A nanobody against a DUF5666 domain-containing protein from Hyalangium

The starting design was a nanobody that lay along an exposed strand of its target, a DUF5666 domain-containing protein from Hyalangium. Residues are numbered sequentially along each chain, not by an antibody scheme.

Target sequence: MGTLGLVSMPALAQEPPAEVRSLREVSGPITAVNLRGGTVTVELEQANERVELRVDGDTTIFLPGRTGHLADLKAGQRVRAAYEPRERIWVAQWIELLEP

Starting design: QVQLVESGGGLVQAGGSLRLSCAASGFTGTILPMYWYRQAPGKEREWVAAINSDGDATRYADSVKGRFTISRDNAKNTVYLQMNSLKPEDTAVYYCNVNIRVGVGLIESYWGQGTQVTVSA

Predicted starting complex, target first:
């Protein structure tokens, strides 16, 4: 049993806790789609680097006028994606297909 | 500085309707996709609905499809959830999630404080 920190501040009443998370946005062409692995790789336009993003059931894929699935994306298409940078798993929150 | 004001929750009998609102203010960035989530007591927060930045693409969890409608009014920076044919299983705290581009490559994702929806049998 570990000891919790000894400093405890009384809560100032009334303000509800604000939840704020920082996401990153990547924009560029898709270089690979791995349907079995559930990933999409996007090239960073300004860094000449690639970001591999996991796509799961919580990822929203926005297509023009509708939503879709990973299978609707293809290498060569340009996208904008938002992801939360985590230590091992970069999961896309959404992916928007851009018009070339 | 960013403020999210959620409203529209309450107690309703099964089969009833509620309309949730979440208005965002206090920012200078661009609002991006918006979401509704919910969390029932003792359960993980789950996604309910999503709407893209322009409002022309929506998606719903299977459990609410056909009963709930997400919409947005970009002039008011507000997202709505119209909930019809409510069931006791819809009882939860409902949270809006609003995403704002605040810089190049940078998005701030904000969560509301939650509004309680209780559906009695």
């Amino acid at each position: 049993m570990g000891t919790l920190g000894l400093v405890s501040m009384p809560a100032l009443a009334q303000e509800p806790p604000a939840e704020v998370r920082s996401l990153r946005e990547v924009s560029g062409p898709i270089t690979a789609v791995n349907l079995r692995g559930g990933t999409v790789t996007v090239e960073l336009e300004q860094a000449n680097e690639r970001v591999e993003l996991r796509v799961d059931g919580d990822t929203t894929i926005f297509l023009p006028g509708r939503t879709g699935h990973l299978a609707d994306l293809k290498a060569g298409q340009r996208v904008r994606a938002a992801y939360e940078p985590r230590e091992r798993i970069w999961v896309a929150q959404w992916i928007e297909l851009l018009e070339p | 500085q960013v403020q999210l004001v959620e409203s529209g929750g309450g107690l309703v009998q099964a089969g009833g309707s509620l309309r949730l609102s979440c208005a965002a203010s206090g920012f200078t960035g661009t609002i991006l996709p918006m979401y509704w989530y919910r969390q029932a007591p003792g359960k993980e927060r789950e996604w309910v609905a999503a709407i893209n930045s322009d409002g022309d693409a929506t998606r719903y969890a299977d459990s609410v499809k056909g009963r709930f409608t997400i919409s947005r009014d970009n002039a008011k920076n507000t997202v709505y959830l119209q909930m019809n044919s409510l069931k006791p299983e819809d009882t939860a705290v409902y949270y809006c999630n609003v995403n704002i581009r605040v810089g190049v490559g940078l998005i701030e994702s904000y969560w509301g404080q939650g509004t309680q929806v209780t559906v009695s049998a």

The binder's CDR3 and the framework just after it made backbone hydrogen bonds to target Glu19, Arg21, Leu23 and Glu25. Binder Leu32, Pro33, Tyr35, Asn99 and Ile107 gathered around target Trp94, while CDR2 reached target Phe62 and the loop from Gly65 to Thr67.

All structures and all shifts in binding were computed, not measured. Each design was compared with the template, the best design so far, and its changes were kept only if it did better.

The first design put isoleucine in place of binder Pro33, asparagine in place of Tyr35 and tyrosine in place of Ala50, and the predicted result was a large loss. Tyr50 hydrogen-bonded to target Glu96, but Ile33 lost target Phe62, and Asn35 gave up the tyrosine's contacts with target Thr60 and Trp94. The whole binder shifted, and no one change could be blamed.

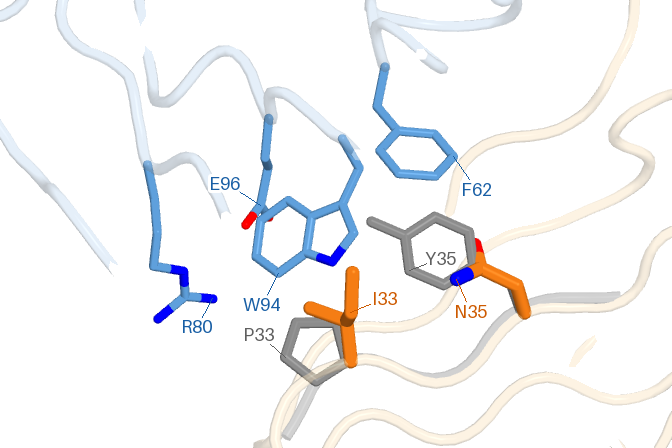
Isoleucine and asparagine in place of binder Pro33 and Tyr35 near target Phe62, Trp94 and Glu96, with the old binder overlaid on the new pose, old side chains gray, new ones orange and target residues blue. Dashes in these pictures mark polar contacts in a single prediction; a bond that most other predictions lack is treated as absent in the text.

Binding-wise, the design with valine alone in place of binder Tyr35 was predicted to be badly impaired. The tyrosine had hydrogen-bonded to target Thr60 and rested against target Trp94, whereas valine made no lasting contact. A short branched side chain probably could not span the gap.

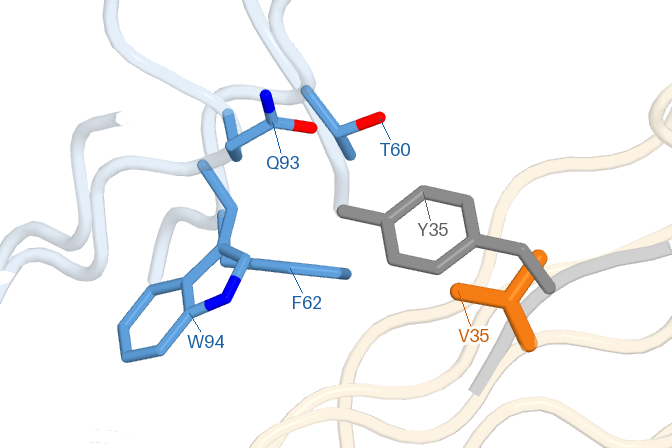
Valine in place of binder Tyr35, with target Thr60, Phe62 and Trp94.

With leucine in place of binder Asn99, the nanobody was expected to bind much more loosely. Leucine still lay against target Trp94, but binder Tyr35 lost its hold on target Thr60. Though similar in size, leucine lacks the polar amide and may have unsettled its neighbors.

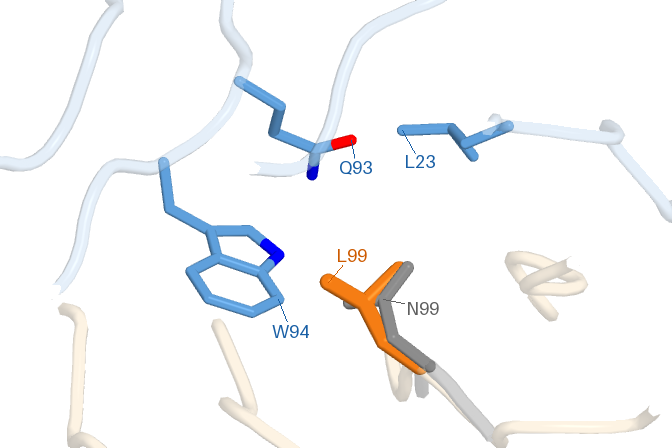
Leucine in place of binder Asn99, with target Leu23, Gln93 and Trp94.

Valine in place of binder Pro33 came out level with the template in predicted binding. Like proline, it covered target Phe62 and Trp94, and it also reached target Glu96, although binder Tyr35 let go of target Thr60. Either compact nonpolar residue seemed to suit these aromatic rings.

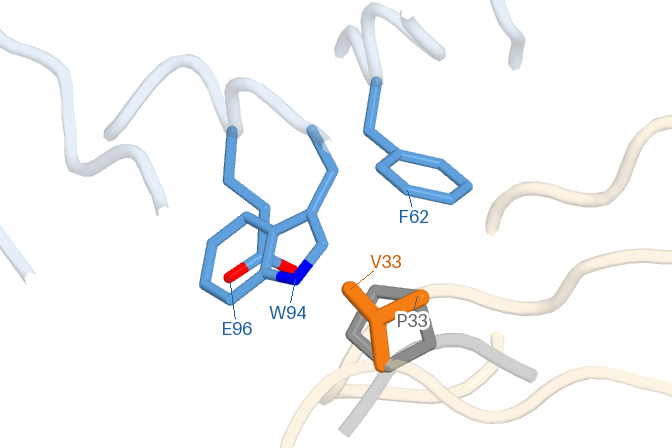
Valine in place of binder Pro33, with target Phe62, Trp94 and Glu96.

The next design had alanine in place of binder Met34, phenylalanine in place of Tyr35 and histidine in place of Glu108, and its modelled binding was improved. Position 34 made no stable target contact either way. Phe35 lacked the hydrogen bond to target Thr60 but added packing against target Phe62. His108 stayed on target Val20 and gained a hydrogen bond to target Ser22, while the binder's N-terminus engaged target Glu15 and Pro17. The credit could not be divided, and all three changes entered the template.

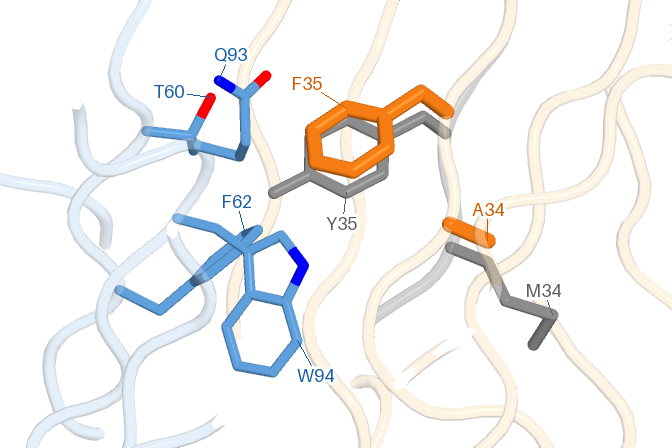
Phenylalanine and alanine in place of binder Tyr35 and Met34, with target Thr60, Phe62 and Trp94.

With alanine in place of binder Ser53, lysine in place of Arg59 and tyrosine in place of Ser109, binding was expected to be far weaker. Lys59 still met target Thr67, and Tyr109 added a hydrogen bond to target Arg21. However, Ala53 lost the hydrogen bonds that serine made to target Glu96 in the new template, and the N-terminal contacts disappeared. These losses may have outweighed the gain.

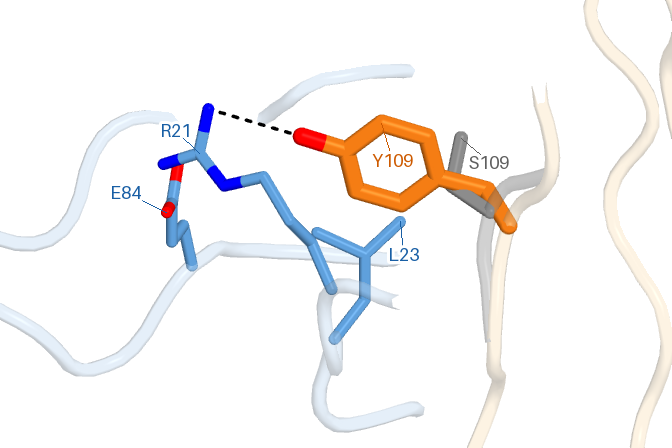
Tyrosine in place of binder Ser109 near target Arg21 and Leu23, with the old binder overlaid on the new pose.

Isoleucine in place of binder Ala50, leucine in place of Arg101 and phenylalanine in place of Ile107 together gave a large predicted loss. Ile50 added contact with target Thr60, but Leu101 could not keep the salt bridge to target Glu25. Phe107 traded side-chain contact with target Leu23 for target Arg80 and Ala82. Either the missing charge or the bulkier ring could have been costly.

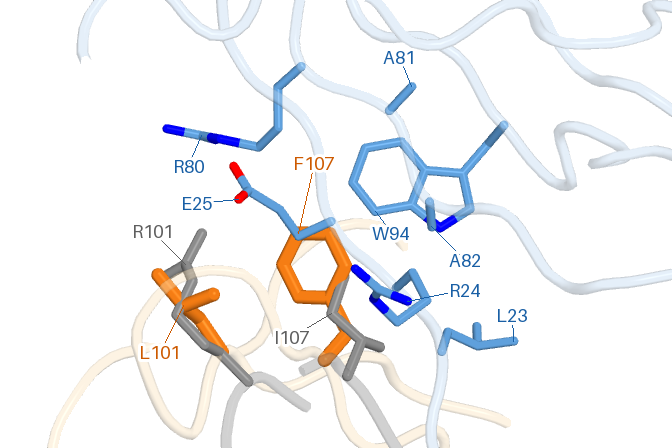
Phenylalanine and leucine in place of binder Ile107 and Arg101, with target Leu23, Glu25, Arg80 and Trp94.

Predicted binding was impaired with glycine in place of binder Asn52, valine in place of Ser53 and proline in place of Arg59. Pro59 touched target Phe62 as well as Thr67, but Gly52 only grazed that ring, and Val53 met target Glu96 without serine's hydrogen bonds. Leaving the carboxylate beside a nonpolar group may have contributed.

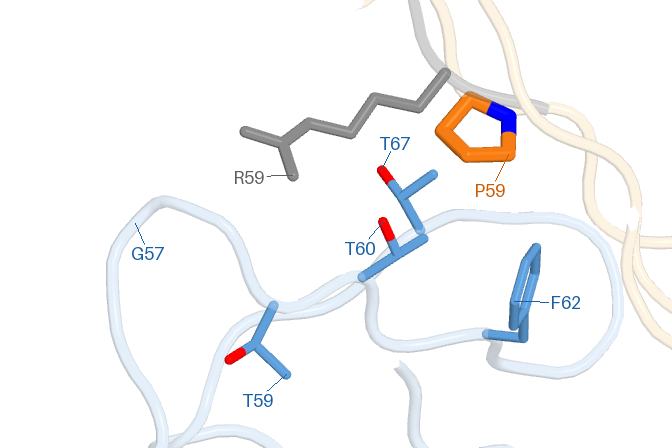
Proline in place of binder Arg59, with target Thr60, Phe62 and Thr67.

With tryptophan in place of binder Leu32, the nanobody was predicted to bind about as before. The larger ring kept the contact with target Trp94 and extended to target Glu25 and Arg80, but binder Arg101 lost its salt bridge to Glu25. The two effects may have cancelled.

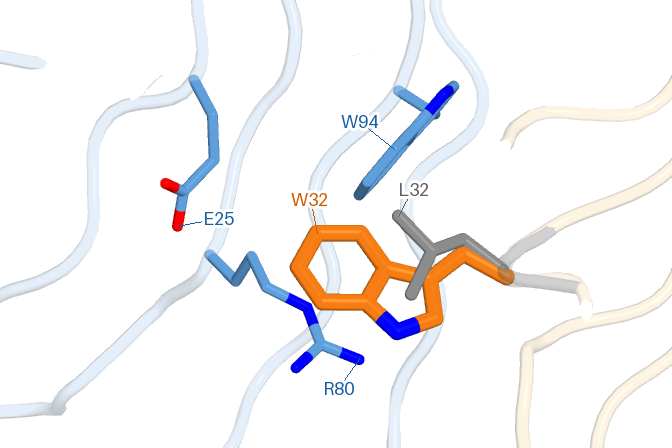
Tryptophan in place of binder Leu32, with target Glu25, Arg80 and Trp94.

For arginine in place of binder Ser53, tyrosine in place of Asp56 and serine in place of His108, the computed result was a large loss. Arg53 gave up the hydrogen bonds to target Glu96 and brought a positive charge near target Arg80. Tyr56 lost the hydrogen bond to the backbone of target Gly65, and Ser108 lost the one to target Ser22. Any of these could have mattered.

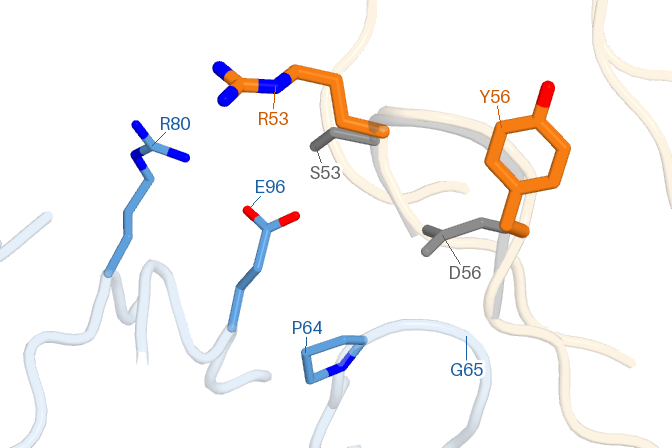
Arginine and tyrosine in place of binder Ser53 and Asp56, with target Gly65, Arg80 and Glu96.

Binding-wise, histidine in place of binder Arg59 left the prediction essentially unchanged. Histidine kept the packing on target Thr67 and added a hydrogen bond to it, so arginine's length and charge appeared dispensable here.

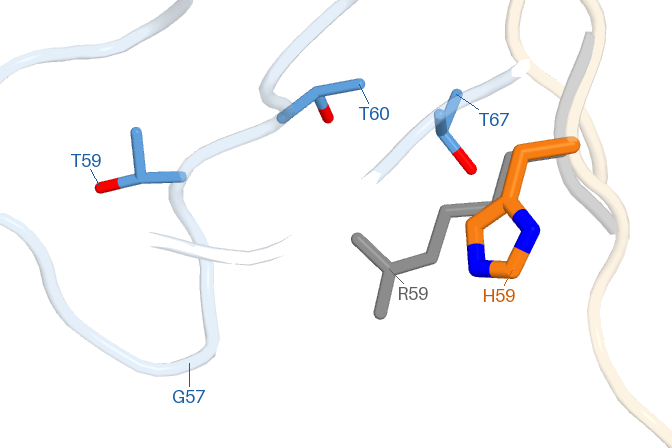
Histidine in place of binder Arg59, with target Thr60 and Thr67.

With arginine in place of binder Asn99, the nanobody was expected to bind far more loosely. In this template the asparagine both touched and hydrogen-bonded to target Trp94. Arginine still touched the ring but bonded to target Gln93 instead, and the N-terminal contacts were lost. Taken with the leucine result, this suggested a site suited to a short polar side chain.

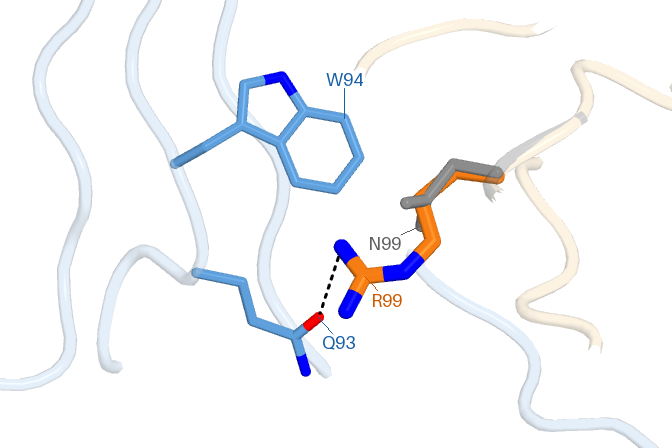
Arginine in place of binder Asn99 near target Gln93 and Trp94, with the old binder overlaid on the new pose.

Asparagine in place of binder Asp54 gave predicted parity with the template. Neither residue held a contact with the target, which probably explains why removing the charge mattered so little.

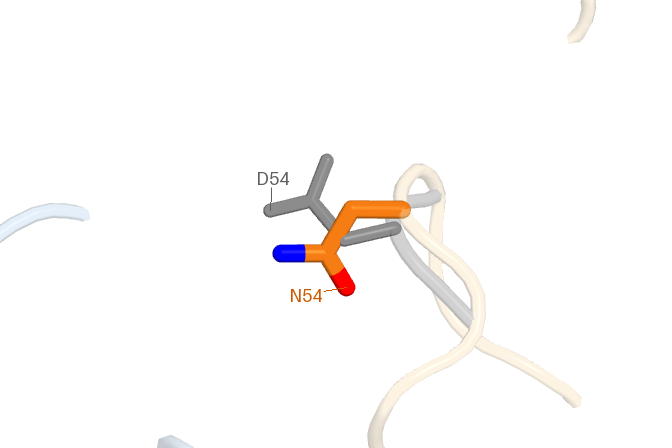
Asparagine in place of binder Asp54, with no target residue near enough to be drawn.

Modelled binding was impaired by tryptophan in place of binder Phe35. It hydrogen-bonded to target Thr60 and stayed against target Trp94, but no longer packed on Thr60 or Phe62, and the N-terminal contacts were again lost. If valine had been too small here, the double ring was probably too large.

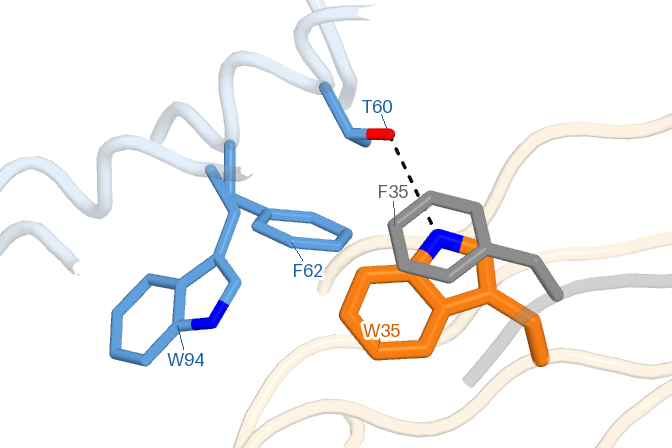
Tryptophan in place of binder Phe35, with target Thr60, Phe62 and Trp94.

With glutamine in place of binder Ile107, binding was expected to be much weaker. The backbone bond to target Leu23 survived, and the amide gained a hydrogen bond to target Glu25, but the packing on target Leu23 and Trp94 was gone. A polar contact apparently could not replace that hydrophobic bridge.

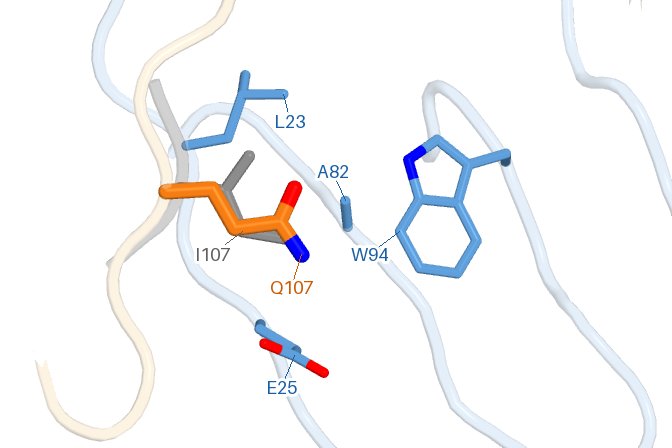
Glutamine in place of binder Ile107, with target Leu23, Glu25 and Trp94.

Histidine in place of binder Ser53, leucine in place of Asn99 and tyrosine in place of Arg101 gave a predicted loss. Leu99 packed on target Leu23 and Trp94 but could not hydrogen-bond to the latter. His53 lost the hydrogen bonds to target Glu96, and Tyr101 the salt bridge to target Glu25. Each change removed a polar interaction, so the cause could not be singled out.

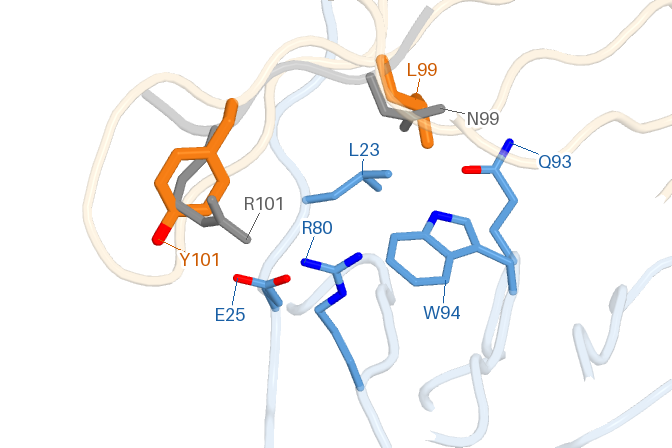
Leucine and tyrosine in place of binder Asn99 and Arg101, with target Leu23, Glu25 and Trp94.

With tyrosine in place of binder Phe35, asparagine in place of Asp56 and isoleucine in place of Leu106, computed binding was about unchanged. Tyr35 regained its hydrogen bond to target Thr60 but lost packing on target Phe62 and Trp94. Asn56 dropped the bond to target Gly65, and position 106 remained on the fringe. Either single ring seemed acceptable at position 35, though the other changes could have masked a difference.

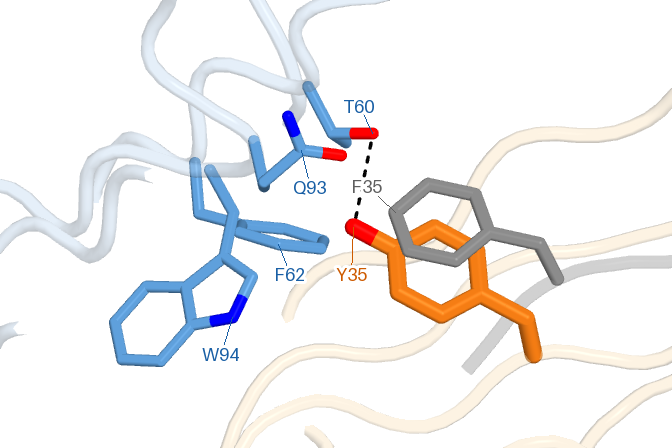
Tyrosine in place of binder Phe35, with target Thr60, Phe62 and Trp94.

With alanine in place of binder Leu32, the nanobody was predicted to bind more tightly. Alanine still touched target Trp94, while binder Phe35 moved from target Thr60 and Phe62 toward Gln93, which also gained a hydrogen bond from binder Tyr37. The smaller residue may have let the surfaces settle differently, though bulk was not simply harmful, since tryptophan had been tolerated. Ala32 joined the template.

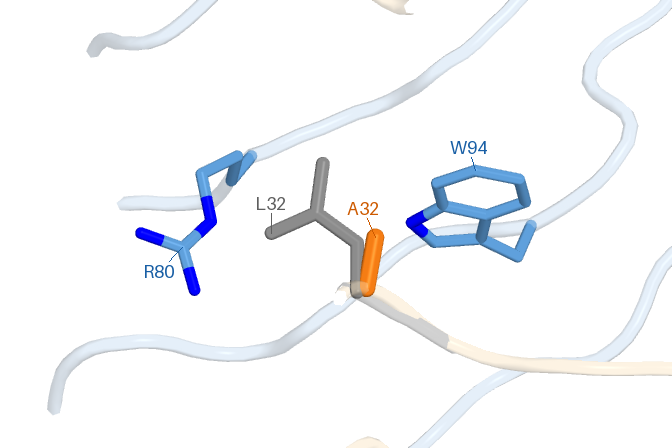
Alanine in place of binder Leu32, with target Arg80 and Trp94.

Tyrosine in place of binder Asn52 gave a predicted gain over the template. Asparagine had only rested on target Phe62, whereas tyrosine kept that contact and also packed on and hydrogen-bonded to target Glu96. A ring tipped with a hydroxyl plausibly suited an aromatic residue lying beside an acid. This change was kept.

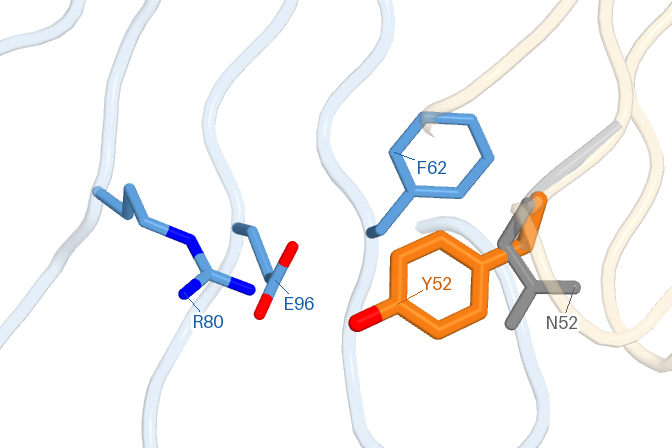
Tyrosine in place of binder Asn52, with target Phe62, Arg80 and Glu96.

That design, carrying Ala32, Ala34, Phe35, Tyr52 and His108, was the best overall. It was predicted to bind far better than the start, and its interface was modelled with confidence.

Final design: QVQLVESGGGLVQAGGSLRLSCAASGFTGTIAPAFWYRQAPGKEREWVAAIYSDGDATRYADSVKGRFTISRDNAKNTVYLQMNSLKPEDTAVYYCNVNIRVGVGLIHSYWGQGTQVTVSA

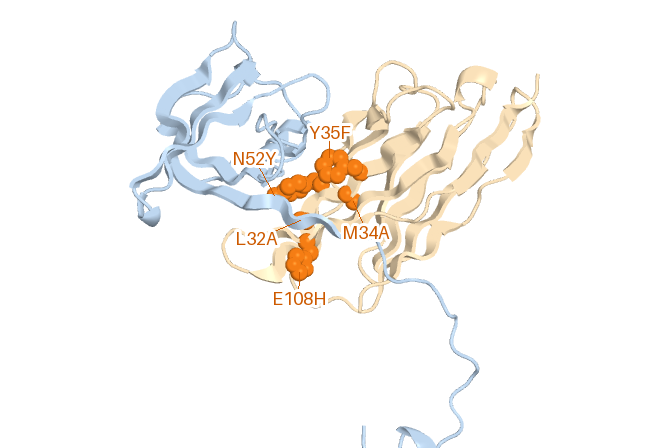
The final complex, with the target pale blue, the binder pale orange and side chains that differ from the start as orange spheres.

The predictions favored a binder that paired its backbone with the target strand from Glu19 to Glu25 and fitted closely around target Trp94. On the binder, that meant alanine at 32, proline or valine at 33, phenylalanine or tyrosine at 35, asparagine at 99, and isoleucine at 107 to bridge target Leu23 and Trp94. They also favored tyrosine at binder position 52, spanning target Phe62 and Glu96. Support for binder His108 on target Val20 and Arg101 opposite target Glu25 was less direct, since both were changed only in groups. Binder positions 54 and 59 accepted asparagine and histidine respectively.

The predictions argued against a small or oversized side chain at binder position 35, a nonpolar or long charged one at 99, and a polar one at 107. An extra hydrogen bond was seldom enough when it came at the expense of packing around the target's hydrophobic residues.